# Reading a minibinder's interface with a sugar N-acetyltransferase

The starting design is a 63-residue minibinder whose two helices, joined by an acidic loop, lie against UDP-4-amino-4,6-dideoxy-N-acetyl-beta-L-altrosamine N-acetyltransferase from Synergistota.

Target sequence: MNRKVIFKDLTEVPALAPLILKWRNSPEVRAQMLRQHLISEEEHARWLETVSKAGASTFVRVAFWGDRPFGVVNLSDVDRAFSCALWGLYIGEPDLRGRGLGKALLAHLLFWGFEELSLYRLYASVLEKNTAAQVLYGKAGFRDEGVWKGHVLTERGRQDLLWVGMTAPEWPRYREKAKNWLL

Starting binder: MKDEFIKLVREFAEDILQLVENFLEFDDDDDEEDSIKTLEFLLNRIDRKVKKYKEKMKKMKKK

Predicted complex (target, then binder):
Amino acid sequence: MNRKVIFKDLTEVPALAPLILKWRNSPEVRAQMLRQHLISEEEHARWLETVSKAGASTFVRVAFWGDRPFGVVNLSDVDRAFSCALWGLYIGEPDLRGRGLGKALLAHLLFWGFEELSLYRLYASVLEKNTAAQVLYGKAGFRDEGVWKGHVLTERGRQDLLWVGMTAPEWPRYREKAKNWLL
Amino acid sequence: MKDEFIKLVREFAEDILQLVENFLEFDDDDDEEDSIKTLEFLLNRIDRKVKKYKEKMKKMKKK
Repeated sequence: MNRKVIFKDLTEVPALAPLILKWRNSPEVRAQMLRQHLISEEEHARWLETVSKAGASTFVRVAFWGDRPFGVVNLSDVDRAFSCALWGLYIGEPDLRGRGLGKALLAHLLFWGFEELSLYRLYASVLEKNTAAQVLYGKAGFRDEGVWKGHVLTERGRQDLLWVGMTAPEWPRYREKAKNWLL
Repeated sequence: MKDEFIKLVREFAEDILQLVENFLEFDDDDDEEDSIKTLEFLLNRIDRKVKKYKEKMKKMKKK
């Protein structure tokens, strides 16, 4: 139990930007995303500029297992007036999927949003076919909030987009479980 | 028509199996209250899949 997952803000590790593009364009990551097109270098550069600006509403952290970067967590559409954020996560390194590391990513997001930023509400979407993520979110305490029918166009046809959320009053009930997932 | 029916049944069975396997293979130690909430989440997911496949079946009948 000596290997820990640590997180660094992407702005502190800008040399990893090409790795993030590679991850986002890999088939396995693309299959889990709302928008599944290949991302151009120009599109990626514009995104990097957006997340690096003062006053950005999107924040990105890179997850490391030991010295090895392996995944991303993000808070986006951070709204200080309504005290809420959309979140996302993925494991970019294929050999590190299926090892429970998704639990560590989601636990970090929960502490980040609810405790570090003191947000009232965290929400996310998930593809209807991504049952592993749906189970993870449910086990973390997220509740179903809606369905956008046929919203996502994939190479295999349309999928429903499922929405989940959690609020600050609900968070204390799941906090100890999430803390154990970080360990 | 027979091929479409068999395909629909197989798709439904695979969706349910994948969901249940992901749920059962999740490694955590829930207390009783957490277990009840997590079961409700699973049942809601199953219910949504049943409704979706009933809608697909209705579309097959209208053909």

Residues numbered up to 63 belong to the binder, and those above 100 to the target. The binder's first helix runs past target K129, T131, A132 and V135. Its loop sets F26 among the target's side chains and brings aspartates up to K139, R173 and K177. The second helix stretches from R173 across G138 to E128 and D160.

All structures and binding outcomes here are computed, not measured. Each mutant is compared with its parent, the best design up to that point.

## The helix faces and the loop between them

Does the F41K mutant show enhanced predicted affinity over the parent? No, it is greatly diminished. In the parent, F41 of the second helix lies against target Q134, G138 and D144. Glycine has no side chain, so it leaves a flat surface that a ring can cover and a flexible, charged lysine probably cannot. The mutant has no reliable modelled position on the target, so this reason is an inference.

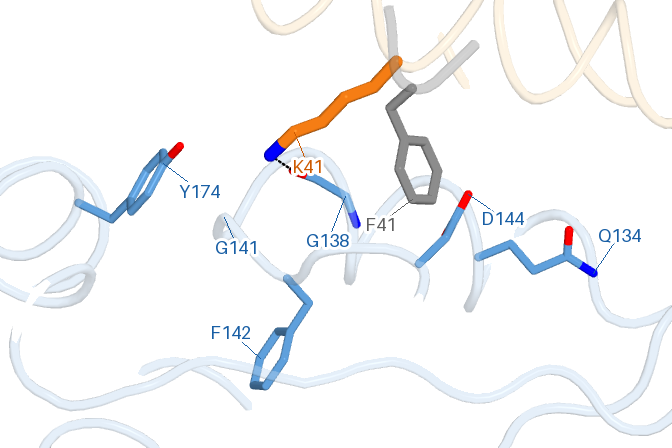
F41K near target Q134, G138 and D144, with the old side chain gray, the new one orange and target residues blue. Dashes in these pictures mark polar contacts in a single prediction; the text counts only contacts that most of the models share.

Is the target predicted to be bound less tightly after N22Y? No, about equally tightly. N22, in the first helix, hydrogen bonds to target T131 and the backbone of A132, and touches V135. Tyrosine covers the same residues without those bonds, while the D15 salt bridge to K129 and the F26 contact with V135 disappear. The broader ring may roughly repay these losses.

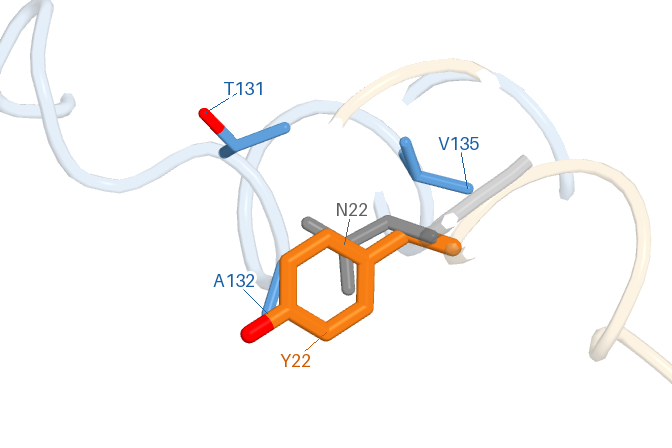
N22Y beside target T131, A132 and V135.

Is F26K+E33P predicted to improve on the parent? No, it is a step backward. F26 nestles among target V135, L136, W181 and the stems of K103 and K139, while E33, early in the second helix, pairs with R173. Lysine would bring positive charge to a greasy site flanked by lysines, and proline cannot form the salt bridge. Either could be responsible, and the mutant's placement is too uncertain to tell.

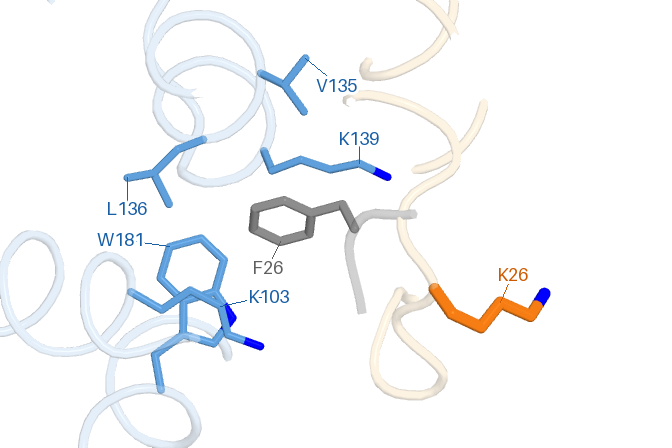
F26K laid onto the parent's pose, among target K103, V135, L136, K139 and W181.

Does R48D enhance predicted affinity? No, it diminishes it. R48, farther along the second helix, reaches over target V147 and L162 to pair with D160. No dependable pose emerges, but aspartate is probably too short to cover those nonpolar residues, and its charge would oppose D160.

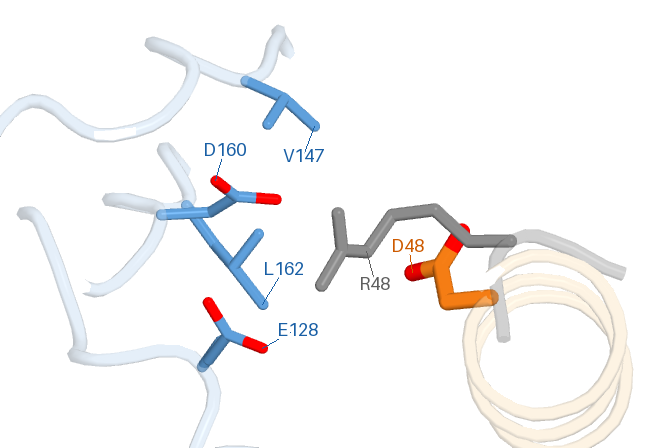
R48D near target E128, V147, D160 and L162.

Should we expect looser binding after D15N+F41K? Yes, far looser, with no trustworthy pose. Asparagine removes the charge that pairs D15 of the first helix with target K129, and lysine again displaces the ring over G138. F41K alone already gives a large predicted loss, so this mutant says little about D15.

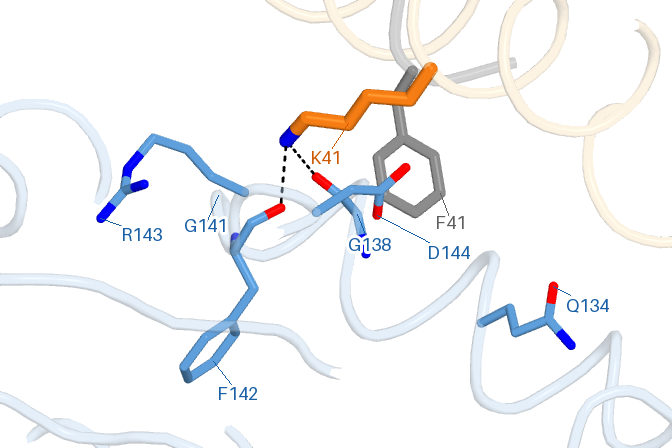
F41K beside target Q134, G138, F142 and D144.

Would L19F+F41V+E55L be an improvement in the model? No, it is a long step backward. In the parent, L19 rests on target T131, and E55, late in the second helix, only grazes K149. Valine keeps position 41 nonpolar but lacks the ring's reach, which is a plausible cause. With three replacements and no settled pose, however, the blame cannot be assigned.

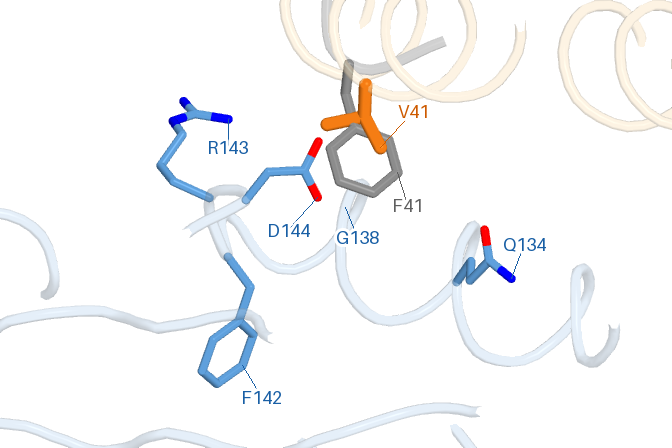
F41V laid onto the parent's pose, near target Q134, G138 and D144.

Does E55Q show enhanced predicted affinity? No, it is comparable. The faint contact with target K149 fades, and binder K52 loses its salt bridge to D160. These interactions lie at the edge of the interface, where exposure to water may make them cheap to give up.

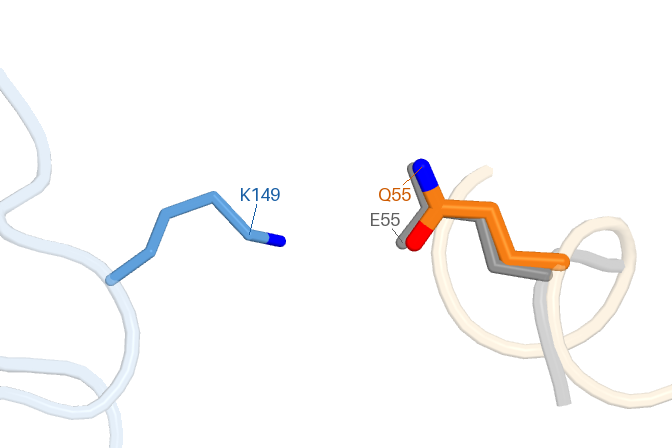
E55Q near target K149.

Is the target expected to be held less tightly after F23L+F26W+R45Y? Yes, less tightly. F23 of the first helix leans on target K139, and F26 occupies the site beside W181. R45 of the second helix hydrogen bonds to Q134, touches L162 and pairs with D144. Leucine offers less surface, tryptophan may crowd its site, and tyrosine forfeits the charge pair. The mutant cannot be placed with confidence, so all remain suspects.

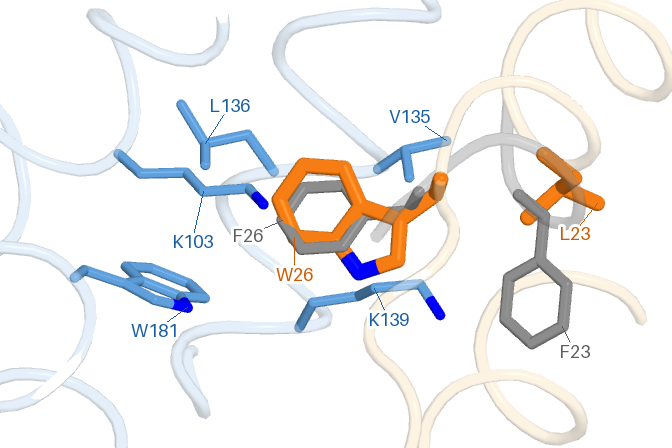
F26W and F23L with target K103, V135, L136, K139 and W181.

## The start of the second helix

Is D34T predicted to be an improvement on the parent? Yes, a large one. D34 forms a salt bridge with target R173, whereas threonine hydrogen bonds to that arginine and also fits against Y174. Nearby, binder D28 gains a hydrogen bond and close contact with W181, although the D15–K129 and D28–K139 salt bridges and the D27 backbone bond to K103 are lost. The site seems to value a compact, partly nonpolar side chain above another negative charge. D34T is carried forward into the new parent.

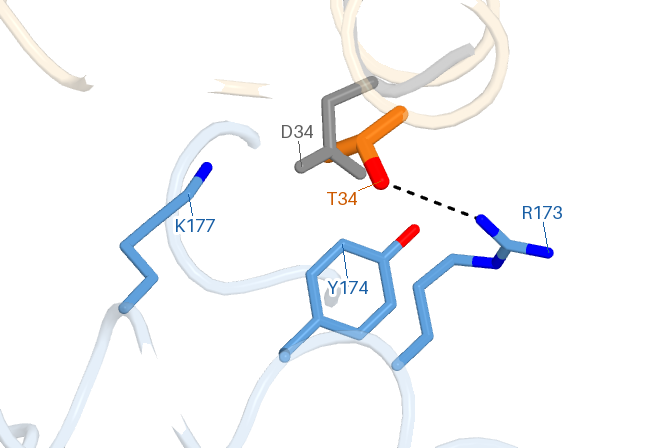
D34T beside target R173, Y174 and K177.

Does N22Y+D29E+T34P enhance predicted affinity further? No, it diminishes it sharply. Y22 trades a hydrogen bond to target T131 for ring contact, and E29 in the loop, previously free of the target, just brushes N180. P34 keeps no steady hold on R173 or Y174. The binder shifts, gaining backbone bonds to K139 but losing side-chain contacts from F23 and F26. Proline, which restricts the backbone, is the likeliest culprit, though it is not tested alone.

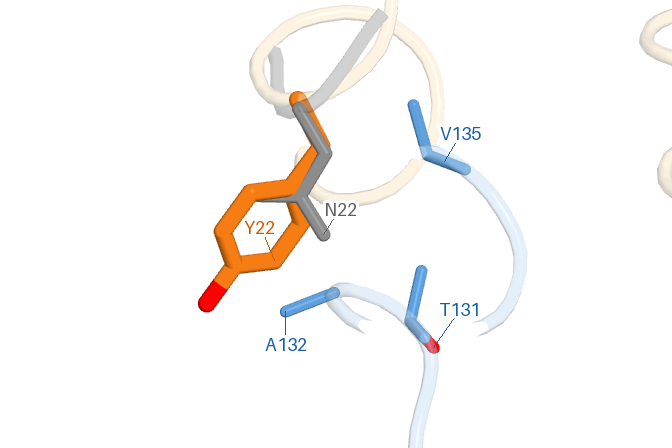
N22Y against target T131, A132 and V135.

## The middle of the second helix

Will the target be bound less tightly, by prediction, after F41N? Yes, far less tightly. Where the ring covers target Q134, G138 and D144, asparagine only skims G138, F142 and D144. The binder's loop picks up contacts with K103 and K177, but the D31–R173 and K52–D160 salt bridges go. Lost coverage of the flat patch is the probable reason.

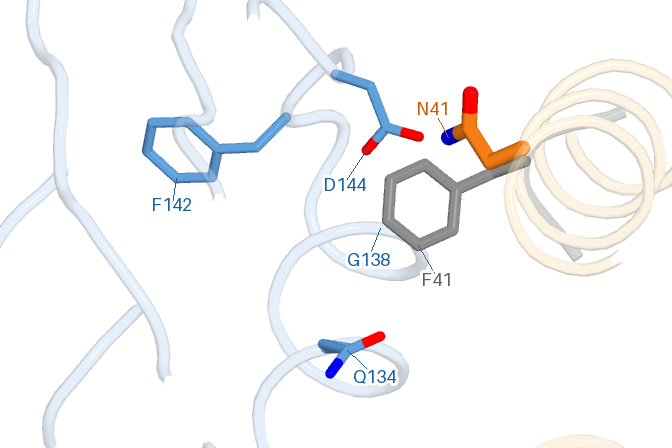
F41N near target Q134, G138, F142 and D144.

Is F41N+R48Y a predicted improvement on the parent? No, it is roughly equal, and the parent stays. Here N41 hydrogen bonds to the backbone of target G138 and F142. Y48 keeps arginine's contacts with V147 and L162, extends to E128 and D160, and hydrogen bonds to D160. This differs from the previous mutant only by R48Y, so in this setting tyrosine makes up a large deficit. Its ring suits the nonpolar pair and its hydroxyl suits the acid, and it may also help N41 settle.

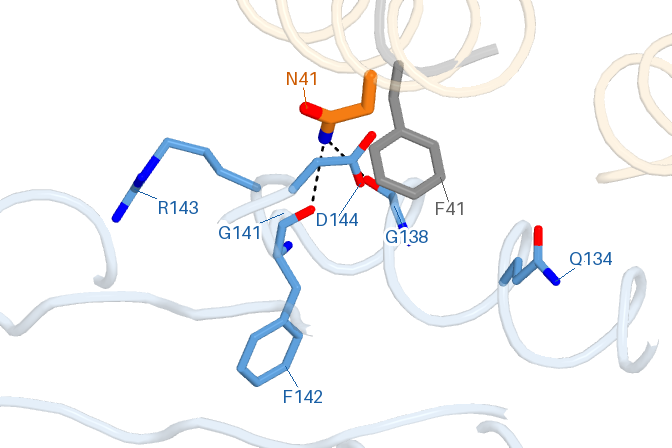
F41N beside target G138, F142 and neighboring residues.

## The loop and the helices on either side

Does F26M+D29E+R48Y show enhanced predicted affinity? Yes, it is enhanced. Flexible, nonpolar M26 meets the same target residues as phenylalanine, and the backbones of both M26 and F23 now hydrogen bond to K139. E29, like D29, makes no lasting contact. Y48 again spreads over V147 and L162 and bonds to D160. The previous comparison suggests that tyrosine contributes, but the shares cannot be separated here. All three replacements pass into the new parent.

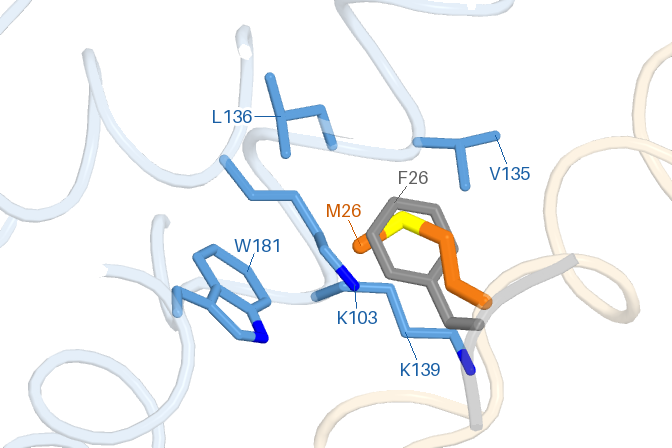
F26M among target K103, V135, L136, K139 and W181.

Is binding expected to be less tight after Q18S+N22Y+R45F? Yes, less tight. Position 18 of the first helix only grazes target T131 with either side chain. Y22 broadens a contact with V135 to include T131 and A132. F45 touches Q134 and L162 but cannot keep arginine's salt bridge to D144, and binder F41 leaves Q134 for F142, R143 and V164. The lost charge pair may explain the decline, although R45F is not isolated.

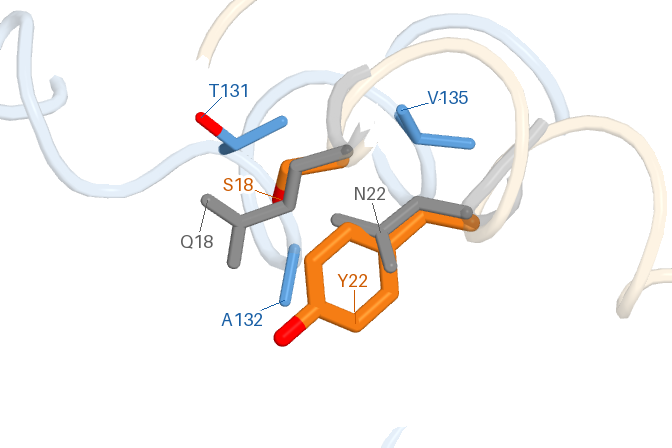
N22Y and Q18S near target T131, A132 and V135.

Is N22Y+T34V predicted to improve on the parent? Yes, it is an improvement. Y22 again covers target T131, A132 and V135. Valine, shaped like threonine but without the hydroxyl, gives up the hydrogen bond and rests against both R173 and Y174. Binder Q18 gains a hydrogen bond to T131 and D28 gains salt bridges to K103 and K177, while D31 and K37 let go of R173. Better nonpolar fit may account for the gain, but neither replacement can claim it alone. Both are kept.

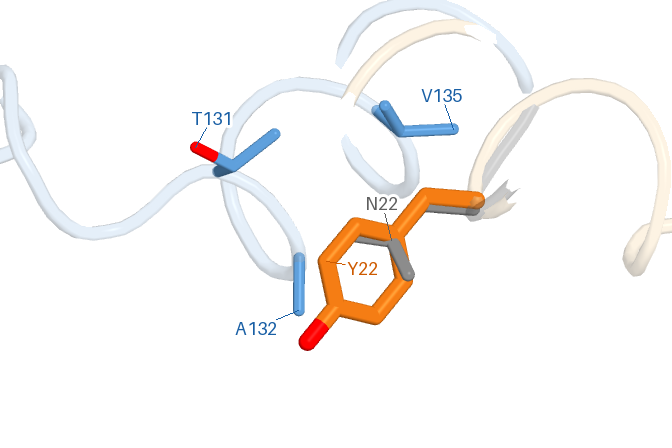
N22Y over target T131, A132 and V135.

## What this target asks of a binder

The best design overall is N22Y+F26M+D29E+D34V+R48Y relative to the start. Its modelled interface is confident, and its predicted binding is far better.

Final binder: MKDEFIKLVREFAEDILQLVEYFLEMDDEDDEEVSIKTLEFLLNRIDYKVKKYKEKMKKMKKK

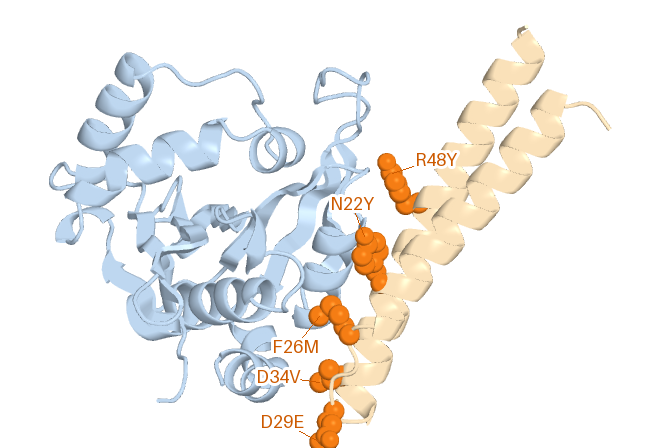
The final complex, with the target pale blue, the binder pale orange and side chains that differ from the start as orange spheres.

The predictions favor a binder that covers the target's flat and nonpolar patches and meets the charges around them. On the second helix, that means phenylalanine at 41 over target G138, tyrosine at 48 across V147, L162 and D160, and compact threonine or valine at 34 against R173 and Y174. Arginine at 45 appears worth keeping for Q134 and D144, though it is changed only alongside other residues.

In the loop, they favor methionine or phenylalanine at 26 beside target L136 and W181, with nearby acids facing K103, R173 and K177. On the first helix, F23 stays against K139, and tyrosine at 22 fits over V135 but is neutral when tried alone. Position 55 tolerates losing its charge.

The clearest things to avoid are aspartate at 48 and lysine or asparagine at 41, where asparagine breaks even only with Y48 present. Valine at 41, proline at 33 or 34, lysine or tryptophan at 26, and aromatic residues at 45 also warrant caution, though the predictions against them come only from combined replacements.